Q: The target is the chi subunit of DNA polymerase III from Gammaproteobacteria: MTRIDFYILKASSAGEREMFACRLTEKAFEQGHSIYIHVADETAVARLDELLWTFRADSFLPHERLDVPDADIDTPIHIGFGEEPGPHDDVLINLADDVPLFFSRFRRVAEVIGGDEAHRNAGRERYRFYRDRGYPLEAHNL

The starting design is a 72-residue minibinder: RKKLTPEEREEKMALMREVRDPILEIILPLVEIMDELLEEVGDDSEGRAEIIASFMAQKGEYRDLYFELTRN

Folding the sequences together gives this model.
Amino acid sequence: MTRIDFYILKASSAGEREMFACRLTEKAFEQGHSIYIHVADETAVARLDELLWTFRADSFLPHERLDVPDADIDTPIHIGFGEEPGPHDDVLINLADDVPLFFSRFRRVAEVIGGDEAHRNAGRERYRFYRDRGYPLEAHNL
Amino acid sequence: RKKLTPEEREEKMALMREVRDPILEIILPLVEIMDELLEEVGDDSEGRAEIIASFMAQKGEYRDLYFELTRN
């Protein structure tokens, strides 16, 4: 059964969610997991694609964007948006505002909640969605 | 683009990690050198930008090597 982890950030500055997602991706990658990072749109894909290479000088996290032709679907780290999550079924990191309909295909979902009011409101709605459906939930206040 | 079995996918992903790990070990000393150079130039903004750009170019070459070694 899919396990849900909420990561609740104090900071509300732009990019804090994306920075946290990069660090979480690195941790999961080092543990041998495959990762799908779900974002809101193509603009967010482009930002995260660059950020995964640059977020820390001593990181090296090869990845593929799924929104381009001929993406290598066997790469352990994918980024995408919309309703097409690709082939991974292990770790989903959600940086979008809604619960993606395919979330239950994954073993774990990480919800990254920004510190600003809009993100907190959307996060509370997603928390209720999972809770009302009986998914195991854990919240991490950072 | 041949579809791999679940077992073949797992093997390919393990190989990709085996290619990645030595590259990271090479990058770590390069970061140390960059940090030392940044310390030497202090708050000279042009000097700092040049040092960072040189490191990013080196990292980019290892990024290219990774994809050359792992692409089908």
């Amino acid at each position: 059964m899919t396990r849900i982890d909420f990561y609740i950030l104090k900071a509300s500055s732009a990019g804090e969610r994306e920075m946290f997602a990069c660090r979480l991706t690195e941790k999961a990658f080092e543990q041998g997991h495959s990762i799908y990072i779900h974002v809101a749109d193509e603009t967010a894909v482009a930002r995260l694609d660059e950020l995964l290479w640059t977020f820390r000088a001593d990181s090296f996290l090869p990845h593929e964007r799924l929104d381009v032709p001929d993406a290598d679907i066997d790469t352990p780290i994918h980024i995408g948006f919309g309703e097409e999550p690709g082939p991974h079924d292990d770790v989903l990191i959600n940086l979008a505002d809604d619960v993606p309909l395919f979330f239950s295909r994954f073993r774990r979902v990480a919800e990254v909640i920004g510190g600003d009011e809009a993100h907190r409101n959307a996060g509370r709605e997603r928390y209720r969605f999972y809770r009302d459906r009986g998914y195991p939930l854990e919240a991490h206040n950072l | 683009r041949k579809k791999l079995t679940p077992e073949e996918r797992e093997e390919k992903m393990a190989l990709m990690r085996e290619v990645r790990d030595p590259i990271l070990e090479i990058i770590l000393p390069l970061v140390e050198i960059m940090d030392e150079l940044l310390e030497e130039v202090g708050d000279d903004s042009e000097g700092r930008a040049e040092i960072i750009a040189s490191f990013m170019a080196q990292k980019g070459e290892y990024r290219d090597l990774y994809f050359e070694l792992t692409r089908n």

How does it sit on the target?

A: Two binder helices lie against a surface made largely of loops. The first runs from the target's acidic D72 and D74, past F29 and E30, to its A57–P62 loop. The second meets that loop and target W53. All structures and binding effects here are computed estimates, not measurements.

Q: Binder K12, in the first helix, forms salt bridges with target D72 and D74 and rests against D74. Could K12R boost affinity?

A: Yes, it is predicted to boost binding, and this variant becomes the running best. R12 keeps the same contacts, while binder R63 gains one with target F60. Arginine's broad charged group may span the two carboxylates more readily.

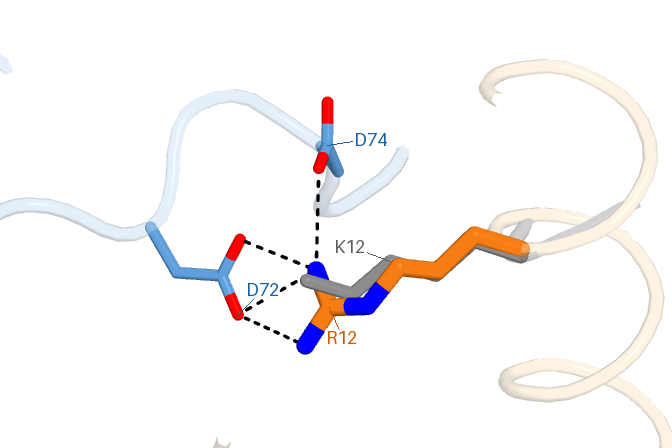
K12R beside target D72 and D74, with the old side chain gray, the new one orange and target residues blue. Dashes in these pictures mark polar contacts in a single prediction; only those that persist from model to model count as bonds in the text.

Q: Binder R63, in the second helix, now lies against target W53 and F60. Does R63V strengthen, weaken or preserve binding?

A: Preserves it, by this estimate, so R63 stays. Valine touches both rings, though binder L24 loses target S59. The positive charge seems dispensable here.

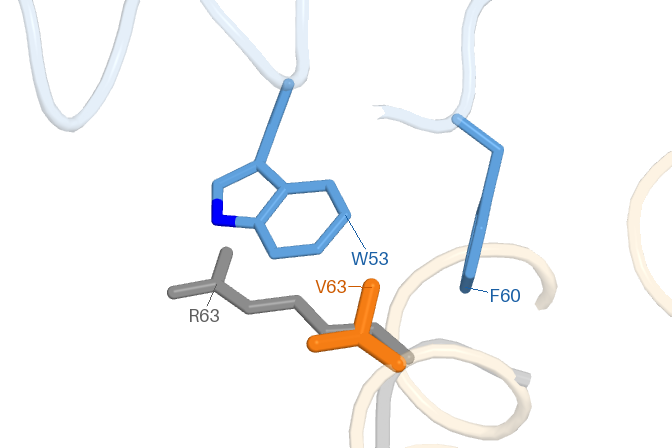
R63V with target W53 and F60.

Q: In the first helix, binder R20 touches target F29, F60 and P62, pairs with E30 and hydrogen-bonds to the F60 backbone. Is R20Y affinity-enhancing, affinity-reducing or affinity-neutral?

A: Affinity-reducing, as modelled. Tyrosine retains the packing and backbone bond but gives up the salt bridge, a likely cost. Binder R9 also loses its salt bridge to target D74 and its contacts with I73 and P87.

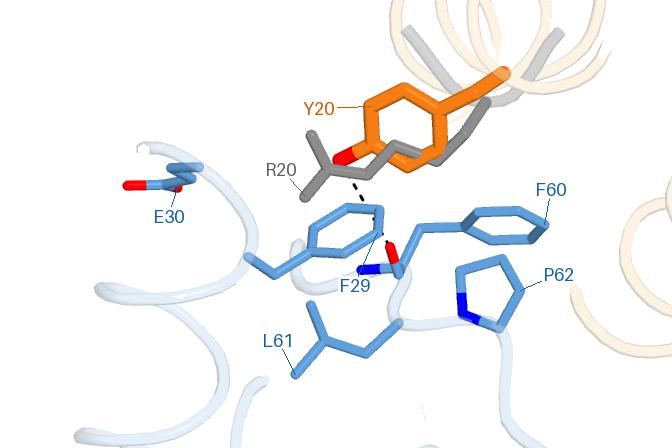
R20Y among target F29, E30, F60, L61 and P62.

Q: R63L replaces the binder arginine lying against target W53 and F60. Is this variant a worse binder than the running best?

A: Yes, it is predicted to bind far worse. Leucine touches only W53, binder R9 loses its bond to the target I73 backbone, and binder L24 loses target S59. Leucine's shape may fit poorly where valine's is tolerated, but these contacts hardly explain so large a drop.

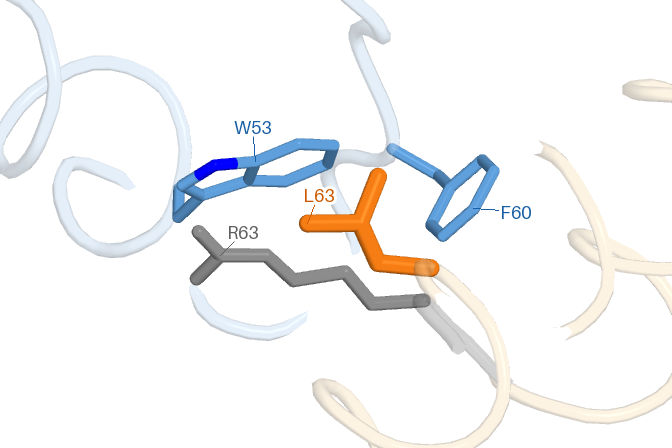
R63L with target W53 and F60.

Q: Binder K59, in the second helix, hydrogen-bonds to the backbone of target W53, R56, A57 and S59. After K59L, does the binder attach better?

A: No, it is expected to attach far less well, and the prediction cannot place it reliably. Lysine's ammonium group probably anchors it among backbone carbonyls where a target helix gives way to a loop. Leucine's side chain cannot make those bonds.

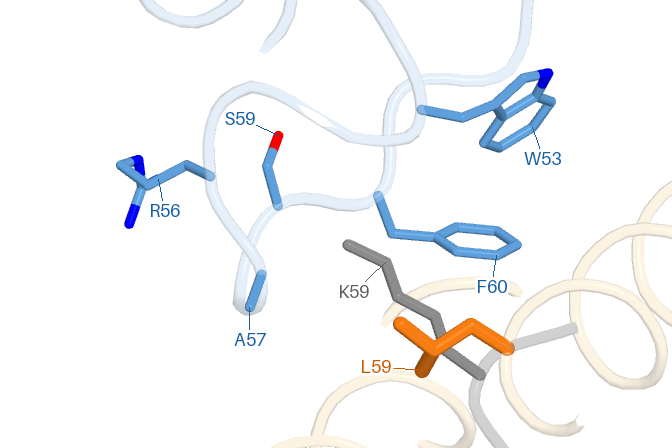
K59L with target W53, R56, A57, S59 and F60.

Q: Binder M56, also in the second helix, touches target T54. What would you expect from M56W?

A: Expect stronger binding, probably, and the change joins K12R in the running best. Tryptophan reaches target A57 as well as T54, so its broad ring may help by covering more surface. Elsewhere, binder R71 gains a salt bridge to target E64, and binder R63 leaves target F60.

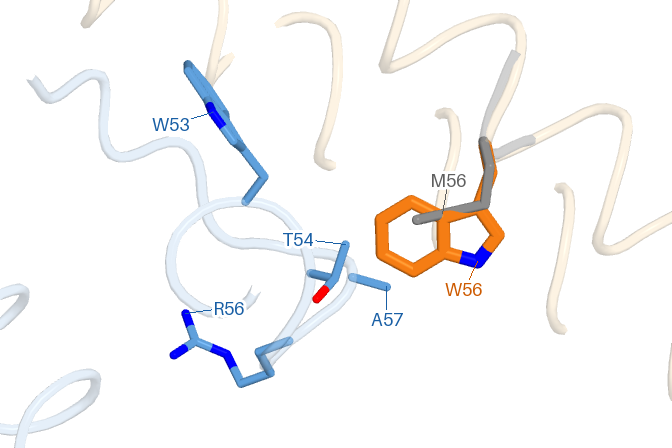
M56W with target W53, T54, R56 and A57.

Q: Binder R17, in the first helix, hydrogen-bonds to the backbone of target F29, G32 and H33, and lies against F29, G32 and P76. Could R17F boost affinity?

A: No, it is predicted to reduce binding. The ring preserves the packing but makes none of the hydrogen bonds, suggesting that filling this space is not enough. Binder R71 also loses its bridge to target E64.

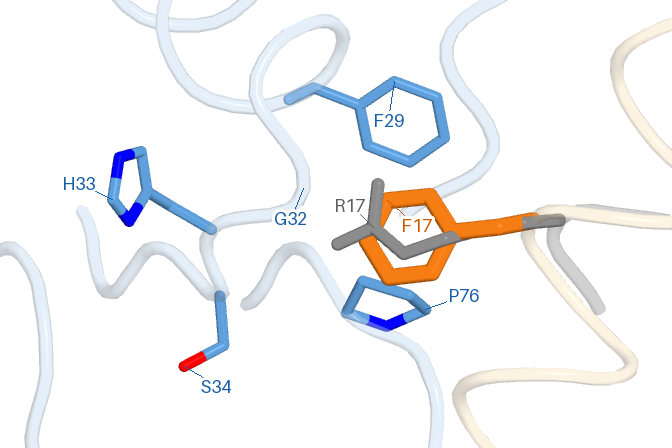
R17F with target F29, G32, H33, S34 and P76.

Q: Binder K2, in the opening loop, has no lasting contact with the target. What is your best estimate of whether K2R strengthens, weakens or preserves binding?

A: Preserves it, by this estimate, and K2 stays. Arginine finds no steady partner either, which fits a conservative change outside the interface.

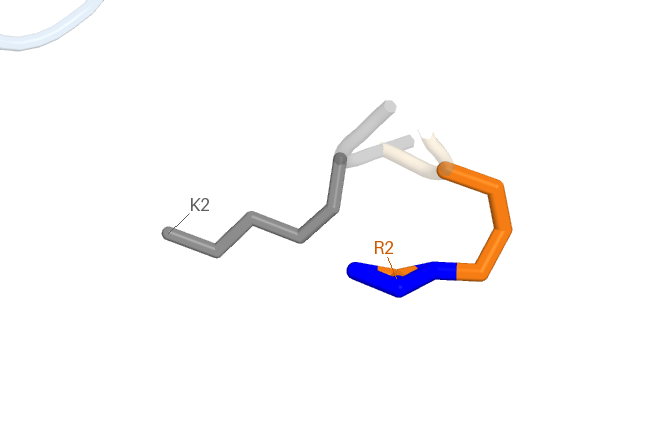
K2R, with no target residue near enough to draw.

Q: Binder F55, in the second helix, rests on target A57. How would you categorise the effect of F55Y on affinity?

A: Neutral, as computed, so it is not carried forward. Tyrosine keeps that contact and adds a hydrogen bond to the A57 backbone. However, binder K59 loses its bond to target R56, and binder R71 its bridge to target E64, so gains and losses may cancel.

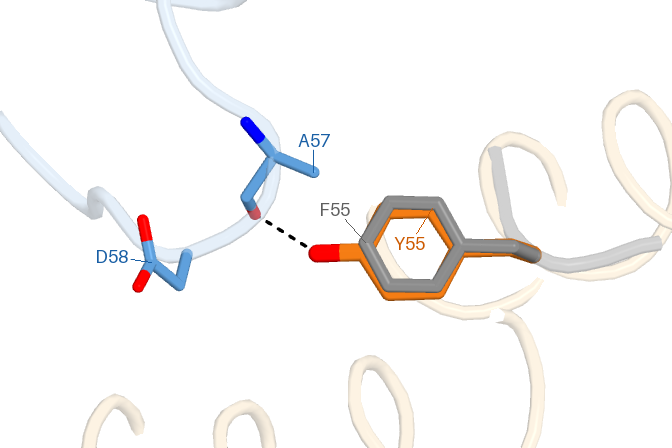
F55Y with target A57 and D58.

Q: Binder Y62, in the second helix, only grazes target F60. Does Y62F bind worse than the running best?

A: No, predicted binding is about the same, and Y62 stays. Phenylalanine grazes F60 too, so the hydroxyl appears to add little. The bridge from binder R71 to target E64 disappears without evident cost.

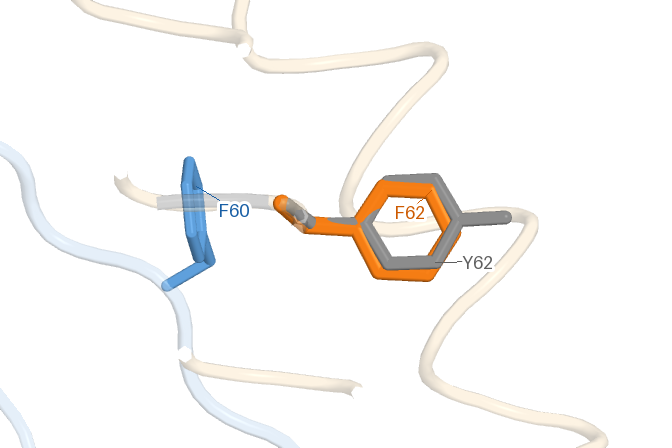
Y62F with target F60.

Q: Binder R12 pairs with target D72 and D74 and leans on D74. Does the binder attach better after R12L?

A: No, it attaches less well in the prediction. Leucine still touches D74, but both salt bridges go, and binder M16 loses target T75. Together with the lysine comparison, this suggests that the acidic loop favors a positive charge, preferably arginine's.

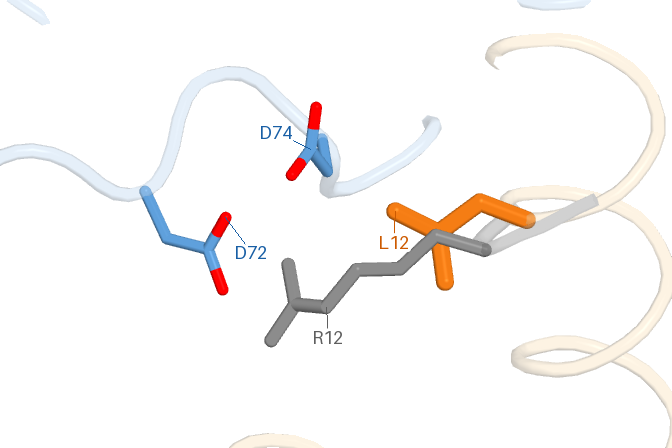
R12L with target D72 and D74.

Q: Binder R20 bridges to target E30, bonds to the F60 backbone and touches F29, F60 and P62. What would you expect from R20F?

A: Expect much weaker binding. The packing survives, but both polar links vanish. Binder R17 also loses its bond to target H33 and its packing against G32 and P76, while binder F67 gains target P62. Tyrosine keeps the backbone bond and suffers less, though in an earlier design, so both links probably matter.

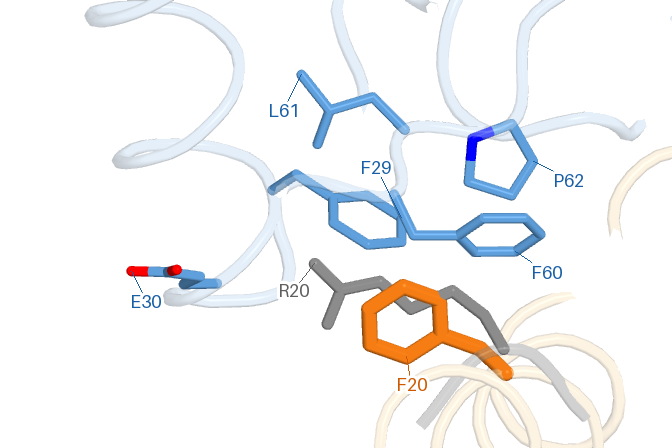
R20F among target F29, E30, F60, L61 and P62.

Q: Binder P22 sits in the first helix without a persistent target contact. Could P22E boost affinity?

A: Yes, it is predicted to boost binding, and it enters the running best alongside K12R and M56W. Glutamate has no steady target partner either, so contacts do not explain the gain. Proline cannot donate a backbone hydrogen bond, and replacing it may steady the helix that carries binder R17 and R20.

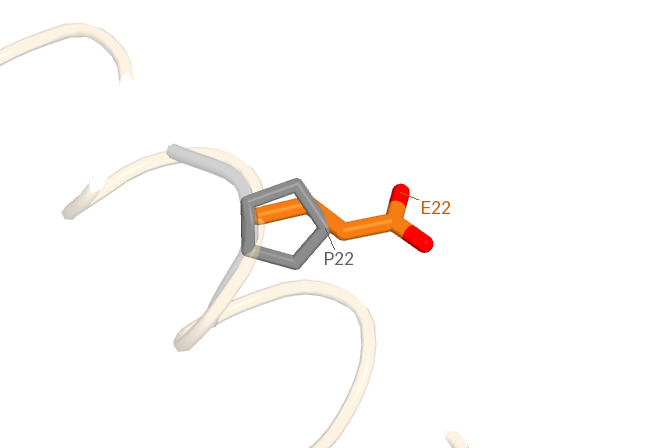
P22E, with no target residue near enough to draw.

Q: Binder R63 now touches only target W53. Would you estimate that R63A strengthens, weakens or preserves binding?

A: Preserves it, by this estimate, so the running best is unchanged. Alanine contacts both target W53 and F60. As with valine, a small side chain seems sufficient, perhaps because the helix passes close to these rings.

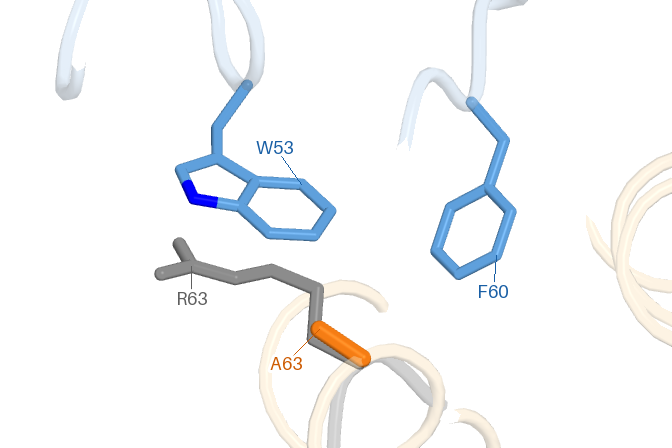
R63A with target W53 and F60.

Q: K59I replaces the binder lysine bonded to the backbone of target W53, R56, A57 and S59. Is it affinity-enhancing, affinity-reducing or affinity-neutral?

A: Affinity-reducing, as modelled. Isoleucine loses all those bonds and merely brushes target F60. The penalty is milder than leucine's, but both changes suggest that a hydrophobic side chain cannot stand in for this charged donor.

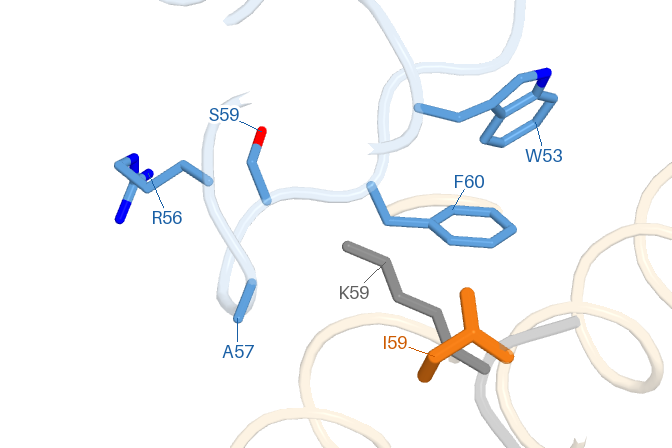
K59I with target W53, R56, A57, S59 and F60.

Q: Binder F67, in the second helix, lies against target W53. Is the binder worse after F67H than the running best is?

A: No, it is expected to bind about the same, and F67 stays. Histidine only skims W53, while binder R1 gains a salt bridge to target D72 and binder R9 settles against target D74. Either the ring contact matters little or those distant gains offset its weakening.

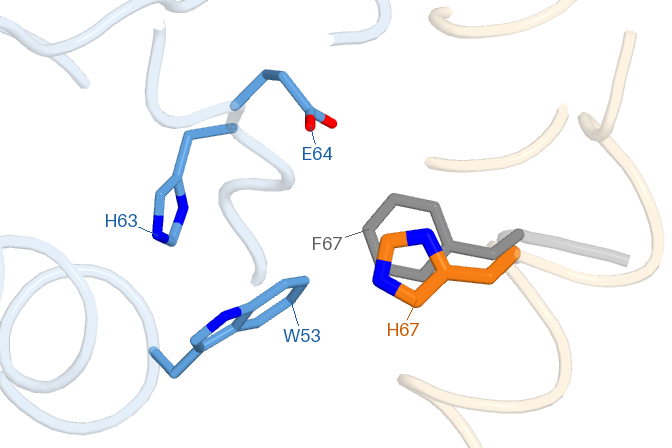
F67H with target W53, H63 and E64.

Q: Which design comes out best overall?

A: The one carrying K12R, P22E and M56W, which has a confidently modelled interface and is predicted to bind far better than the start: RKKLTPEEREERMALMREVRDEILEIILPLVEIMDELLEEVGDDSEGRAEIIASFWAQKGEYRDLYFELTRN

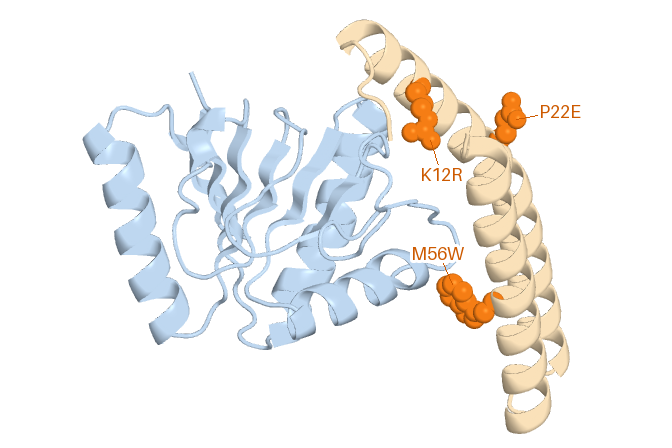
The whole final complex, with the target pale blue, the binder pale orange and side chains that differ from the start as orange spheres.

Q: What does this target want from a binder?

A: The predictions favor positively charged hydrogen-bond donors facing its acids and exposed backbone. Binder R12 serves target D72 and D74, and binder R20 serves target E30 and the F60 backbone. Binder R17 holds the target backbone at F29, G32 and H33, while binder K59 holds it at W53, R56, A57 and S59. Every aliphatic or aromatic replacement tried at these positions lowers predicted binding, even when the packing survives.

Hydrophobic contacts surround these anchors. Binder M13 and M16 cover the target's D74–P76 stretch, and binder I23, L24, I27 and Y66 gather around target F60, although no variant tests them. The predictions also favor tryptophan over methionine at binder position 56, against target T54 and A57, and glutamate over proline at binder position 22.

Binder position 63 accepts arginine, valine or alanine, but leucine is strongly disfavored. The changes tried at binder positions 2, 55, 62 and 67 leave predicted binding level, even where one adds a hydrogen bond.